# Mutations in an antibody Fv designed against a RidA family protein

The target is a bacterial RidA family protein.

Target sequence: MSRTRCVSVSSNLGTVLASAHLTFDDVVKCNVFLVDMADFPALNEVYASHFREPFPARTTIGVASLPLGARVEIEMVAIAPSN

Starting Fv, numbered sequentially along each chain: VH: QVQLQQSGAELVKPGASVKLSCKASGYTYTRYRIYWVKQRPGQGLEWIGEIFVSAGVTNFNEKFKSKATLTVDKSSSTAYMQLSSLTSEDSAVYYCTRNRPLKYWGQGTLVTVSA VL: DIQMTQSPASLSVSVGETVTITCRASENIYNELAWYQQKQGKSPQLLVYAASFLADGVPSRFSGSGSGTQYSLKINSLQSEDFGSYYCQHSYKNTFTFGGGTKLEIK

Computed backbone of the complex, before any changes:
Amino acid sequence: MSRTRCVSVSSNLGTVLASAHLTFDDVVKCNVFLVDMADFPALNEVYASHFREPFPARTTIGVASLPLGARVEIEMVAIAPSN
Amino acid sequence: QVQLQQSGAELVKPGASVKLSCKASGYTYTRYRIYWVKQRPGQGLEWIGEIFVSAGVTNFNEKFKSKATLTVDKSSSTAYMQLSSLTSEDSAVYYCTRNRPLKYWGQGTLVTVSA
Amino acid sequence: DIQMTQSPASLSVSVGETVTITCRASENIYNELAWYQQKQGKSPQLLVYAASFLADGVPSRFSGSGSGTQYSLKINSLQSEDFGSYYCQHSYKNTFTFGGGTKLEIK
Repeated sequence: MSRTRCVSVSSNLGTVLASAHLTFDDVVKCNVFLVDMADFPALNEVYASHFREPFPARTTIGVASLPLGARVEIEMVAIAPSN
Repeated sequence: QVQLQQSGAELVKPGASVKLSCKASGYTYTRYRIYWVKQRPGQGLEWIGEIFVSAGVTNFNEKFKSKATLTVDKSSSTAYMQLSSLTSEDSAVYYCTRNRPLKYWGQGTLVTVSA
Repeated sequence: DIQMTQSPASLSVSVGETVTITCRASENIYNELAWYQQKQGKSPQLLVYAASFLADGVPSRFSGSGSGTQYSLKINSLQSEDFGSYYCQHSYKNTFTFGGGTKLEIK
């Protein structure tokens, strides 16, 4: 059993997972960091469109700033079989 | 290695029910999905539904909601699909697969509905 | 629901040729698209996931591309073992839809 942590500062979540040979079905936890909580409804709609119920556990918080001026950062923790 | 072993071919009469099995091996973690796919002879692939093994949560193609019932026995790592009220339209090969992007496929179970 | 249109439905080509198969979605599916190959009498096998990522063990003559609503599978220098059926599939917005398929036949 292998465990992988993927981090994105953009909304192209699928590409980040794919570069680690993972997909949304492999994700067990998401941590979401937003500079502006007014963006939460739009984020949540995109998030729900990629995952299937039951959704992975999620923590979403507002932060003062993110690196490189990003408005959203998403960390995903995934588990896949060891081949 | 992850392997999906499906139950053997079924010859059944119209109006009956059949229960197909899909046993997962080579993997003990239960946070995964089993997807079920139908293929009629000479036809394309059609999603039936899926089950999230650890919680038993299901999601169905609306076309199959009244046709298929999905269950799982976690202790044996076996997923089941029951097809009810069989007609000739249900004659097909049925596949199980694990997690997108559907890397692991069972060998398929042929169901033949014949009077 | 998001509609998938796969074309062509069939294609007759010779070994060594280059083939392109397309899938069009009725709305943006954000690269949540996979390609599968199915040989006669066998289970489908994954070729490409996330639009452009090659699955392990798939020869480099296969490639996926596209974004938004338009996606393609390309097979360079076709080999005799490449004949069979090809399907695209998306799973965006809690759906799970296969394209109609493309049968690739030897000319």

All structures and binding outcomes here are computed predictions, not experimental measurements.

## Heavy-chain N59D and N99K

In a word, predicted binding with heavy-chain N59D and N99K is worse. Beforehand, N99 in CDR-H3 rests against target D25 and hydrogen-bonds to target D26, while N59 only grazes target R52. Lysine might seem suited to those aspartates, but the candidate cannot be placed reliably, leaving the loss unexplained. The starting design stays.

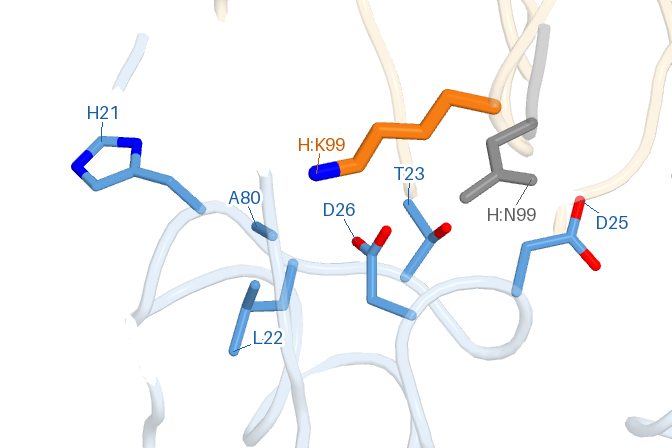
Heavy-chain N99K, overlaid on the earlier pose, with the old side chain gray, the new one orange and target residues, including D25 and D26, blue. Here and below, any dashes link polar atoms that lie close in one sampled model; only those that persist from model to model count as bonds in the text.

## Light-chain Y30V and N94Q

The binder acquires light-chain Y30V and N94Q, and predicted binding improves. Both original residues make only marginal contact. In CDR-L1, V30 now nestles against target V7, S11 and H50. In CDR-L3, Q94 hydrogen-bonds to the backbone of target A48 and F51, plausibly because glutamine reaches farther than asparagine. Either could contribute, and both are carried forward.

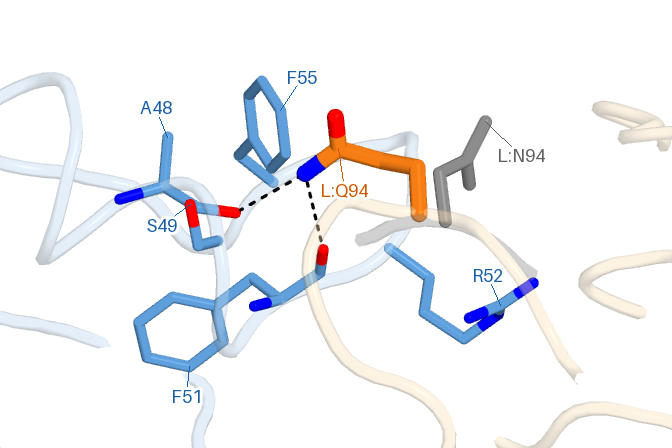
Light-chain N94Q with target A48, F51 and R52.

## Heavy-chain R100E; light-chain S91Y and Q94Y

Heavy-chain R100E with light-chain S91Y and Q94Y greatly hurts predicted binding. R100 forms a salt bridge with target D25, which glutamate would probably repel. The tyrosines may also crowd CDR-L3, where Q94 bonds to the target backbone. No dependable model of the complex is available to check either inference, and the candidate is dropped.

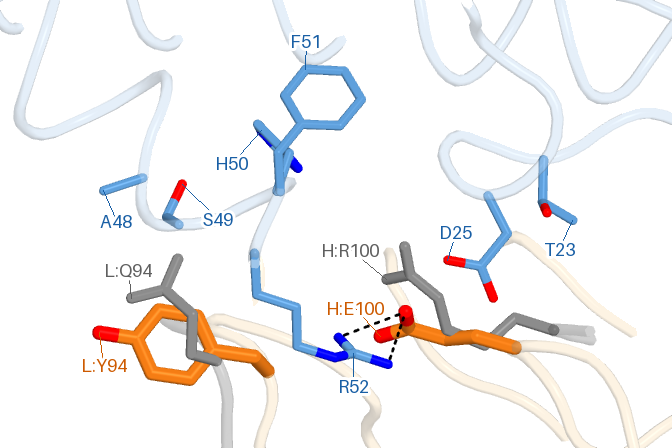
Heavy-chain R100E and light-chain Q94Y with target D25, A48, F51 and R52.

## Heavy-chain Y27P, R33K and Y35I

With heavy-chain Y27P, R33K and Y35I, binding is expected to fall far below the best design so far. In CDR-H1, K33 keeps a hydrogen bond to the backbone of target E53 but lacks arginine's salt bridge to target D25. I35 loses tyrosine's hydrogen bond to that aspartate, and P27 gives up packing against target P81. This thinner network may explain the decline, and none is kept.

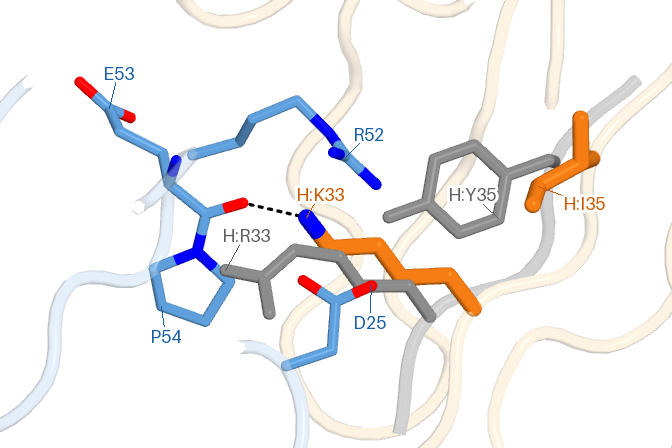
Heavy-chain R33K and Y35I with target D25, R52, E53 and P54.

## Heavy-chain Y27F and F52Y; light-chain F53D

For heavy-chain Y27F and F52Y with light-chain F53D, predicted affinity is greatly diminished. Light-chain F53 lies across target helix residues T15, A18 and S19, whereas aspartate reaches only A18 and probably suits this uncharged patch poorly. Heavy-chain F27 loses target P81, while Y52 preserves the contact with target P54. The best design so far stands.

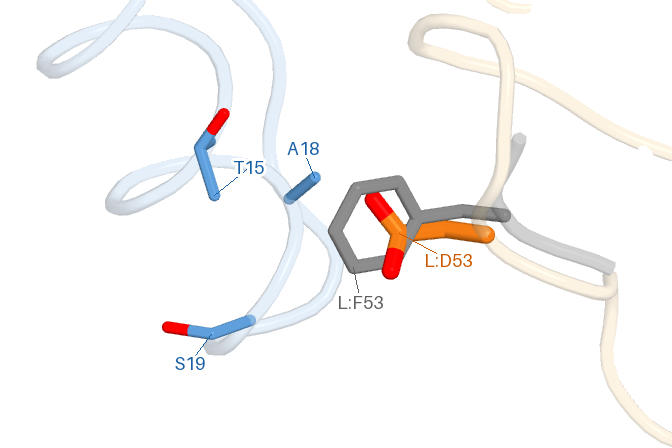
Light-chain F53D with target T15, A18 and S19.

## Light-chain S91R and Y92F

The prediction for light-chain S91R and Y92F is, in a word, better. R91 retains serine's backbone hydrogen bond to target R52 and adds a salt bridge to target D25, which may outweigh repulsion from R52. F92 covers target S49 and H50 as tyrosine does, suggesting that the hydroxyl is dispensable. Both are carried forward, although heavy-chain Y35 loses its bond to target D25.

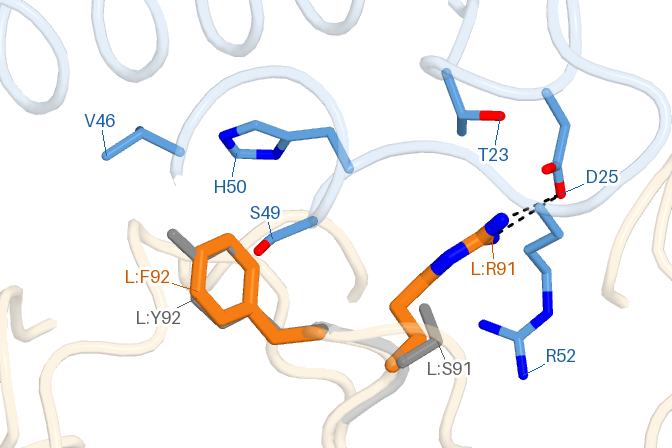
Light-chain S91R and Y92F with target D25, S49, H50 and R52.

## Light-chain F53L and F92W

Light-chain F53L and F92W are introduced, and weaker predicted binding follows. W92 adds target V46 to its contacts, but L53 merely brushes target A18, where phenylalanine lies against both A18 and S19. Reduced coverage of that helix may outweigh the larger ring's reach. Neither is kept.

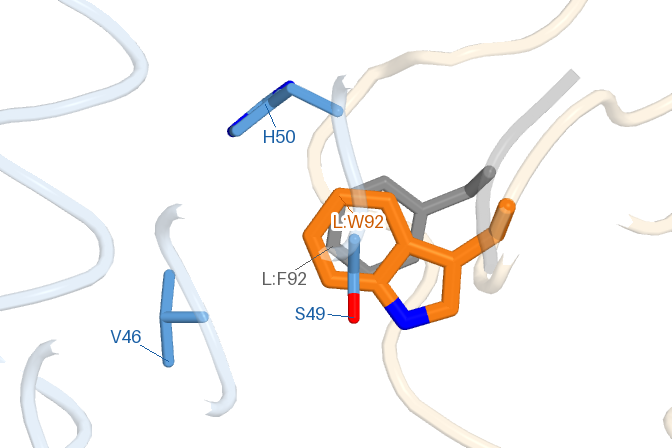
Light-chain F92W with target V46, S49 and H50.

## Heavy-chain Y35F and V57R; light-chain N28W

Combining heavy-chain Y35F and V57R with light-chain N28W severely hurts modelled binding. Of the replaced residues, only V57 in CDR-H2 makes substantial contact, against target E53 and P54. A long arginine may fit poorly there, but the candidate's placement is too uncertain to tell. It is set aside.

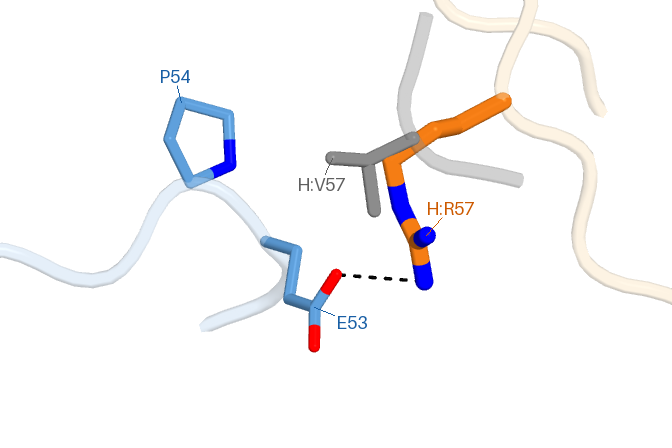
Heavy-chain V57R with target E53 and P54.

## Heavy-chain L102R; light-chain E32Y and K93R

Once heavy-chain L102R and light-chain E32Y and K93R are made, binding is expected to decrease sharply. Y32 preserves glutamate's contacts with target F24 and H50, and R102 finds no stable partner. R93 keeps its backbone bond to target S49 but sits near target R3. Charge repulsion may contribute, as may the lost bond between heavy-chain N99 and target D25. None is retained.

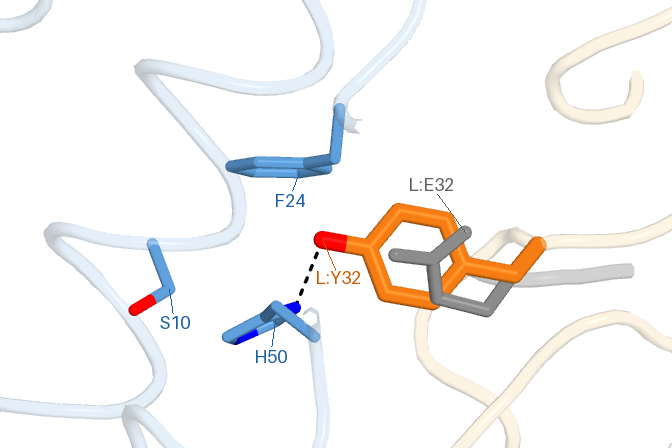
Light-chain E32Y with target S10, F24 and H50.

## Heavy-chain T30P and A55Q; light-chain F96V

For heavy-chain T30P and A55Q with light-chain F96V, predicted affinity is improved over the best design so far. Q55 in CDR-H2 reaches target P54, which the shorter alanine does not. Heavy-chain position 30 still has no lasting contact, and V96, like phenylalanine, only skims target R52. Heavy-chain Y35 gains packing and a hydrogen bond with that arginine, so some benefit may be indirect. All three are carried forward.

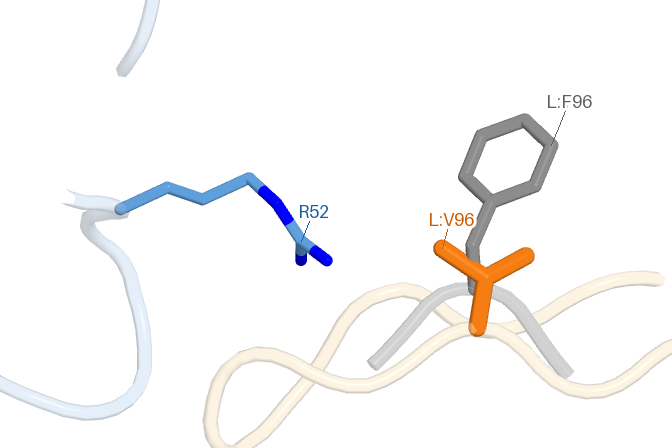
Light-chain F96V with target R52.

## Light-chain N28S, E32R and A50V

In short, predicted binding with light-chain N28S, E32R and A50V is far worse. Local contacts do little to explain this: R32 still engages target F24 and H50, V50 gains packing against target A18, and S28 loses only a glancing contact. Elsewhere, heavy-chain R33 loses its salt bridge to target D25, and heavy-chain Y35 disengages from target R52, which may matter more. The candidate is dropped.

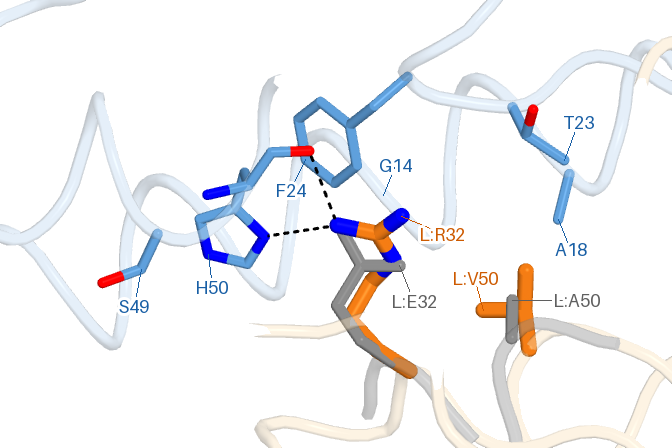
Light-chain E32R and A50V with target A18, F24 and H50.

## Heavy-chain Y35W; light-chain Y49F and Q94H

The binder takes on heavy-chain Y35W with light-chain Y49F and Q94H, and predicted binding strengthens. H94 keeps glutamine's hydrogen bonds to the backbone of target A48 and F51 while adding packing against target A48 and F55. Framework residue F49 loses a hydrogen bond but lies against target A18 and H21, and W35 largely withdraws from target R52. Histidine's combination of polar atoms and a flat ring may offset these losses, although its effect is not isolated. All three are carried forward.

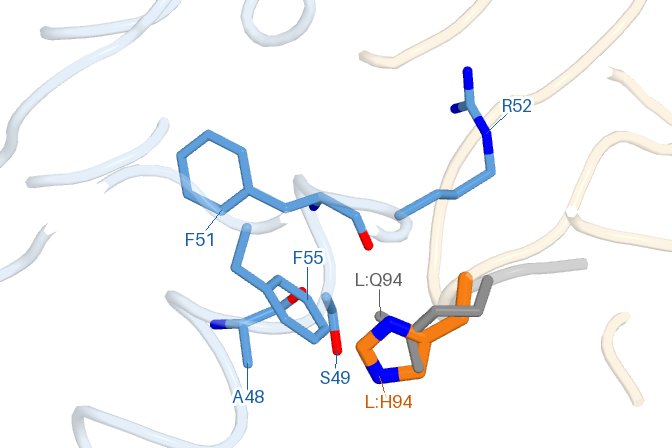
Light-chain Q94H with target A48, F51 and F55.

## Heavy-chain R33H, V57T and N59V

Heavy-chain R33H, V57T and N59V together hurt predicted binding. R33 hydrogen-bonds to the backbone of target R52 and E53, whereas the shorter histidine reaches only E53. T57 loses valine's packing against target E53 and P54, and V59 cannot replace asparagine's bond to the E53 backbone. Each appears to loosen the hold on the same loop, and none is kept.

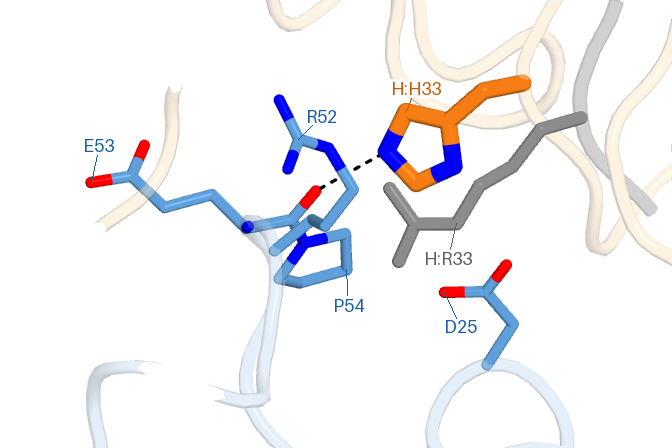
Heavy-chain R33H with target D25, R52, E53 and P54.

## Heavy-chain R31S and E50Q; light-chain F92W

With heavy-chain R31S and E50Q and light-chain F92W, binding is expected to decrease. Q50 replaces glutamate's salt bridge to target R52 with hydrogen bonds, probably a poor trade with binder arginines so close by. S31 loses only faint contacts, and W92 again reaches target V46. The best design so far is unchanged.

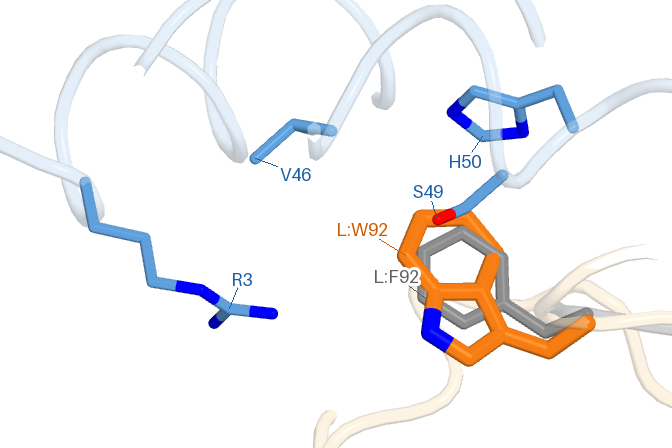
Light-chain F92W with target R3, V46, S49 and H50.

## Light-chain R91S, F92W and H94N

For light-chain R91S, F92W and H94N, predicted affinity is diminished. S91 forfeits the salt bridge to target D25, and N94 keeps its bonds to the target backbone but loses packing against target A48 and F55. W92 contacts the same residues as phenylalanine. The two reversions are plausible causes, though tryptophan cannot be excluded. The candidate is dropped.

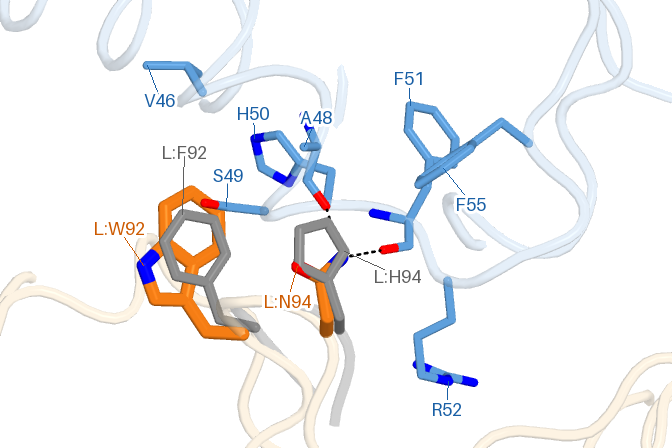
Light-chain H94N and F92W with target A48, S49, H50 and F55.

## The resulting design and what the predictions favor

The overall best design carries heavy-chain T30P, Y35W and A55Q and light-chain Y30V, Y49F, S91R, Y92F, N94H and F96V. Its interface is modelled confidently, and its predicted binding is far better than that of the starting design.

Final sequence: VH: QVQLQQSGAELVKPGASVKLSCKASGYTYPRYRIWWVKQRPGQGLEWIGEIFVSQGVTNFNEKFKSKATLTVDKSSSTAYMQLSSLTSEDSAVYYCTRNRPLKYWGQGTLVTVSA VL: DIQMTQSPASLSVSVGETVTITCRASENIVNELAWYQQKQGKSPQLLVFAASFLADGVPSRFSGSGSGTQYSLKINSLQSEDFGSYYCQHRFKHTVTFGGGTKLEIK

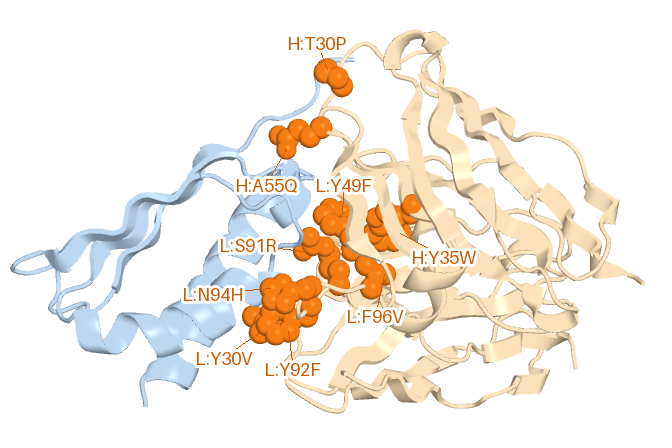
The final complex, with the target pale blue, the binder pale orange and side chains that differ from the start as orange spheres.

Because every candidate combines mutations, preferences at single positions remain inferences. The predictions favor complementary charges: light-chain R91 against target D25, and heavy-chain E50 against target R52. Along the target loop from R52 to P54, they favor hydrogen-bond donors at heavy-chain R33 and N59, with packing from heavy-chain F52, Q55 and V57.

On the light chain, they favor compact valine at 30, glutamate at 32 beside target H50, and phenylalanines at 49, 53 and 92 against the target helices. Light-chain position 94 does best with histidine, which both packs and bonds to the target backbone.

The predictions disfavor combinations that shorten heavy-chain R33, replace heavy-chain V57, remove the negative charge of heavy-chain E50 or light-chain E32, or reverse the charge of heavy-chain R100. They also disfavor those that strip the ring from light-chain F53 or put tryptophan at light-chain 92, even when it adds a contact.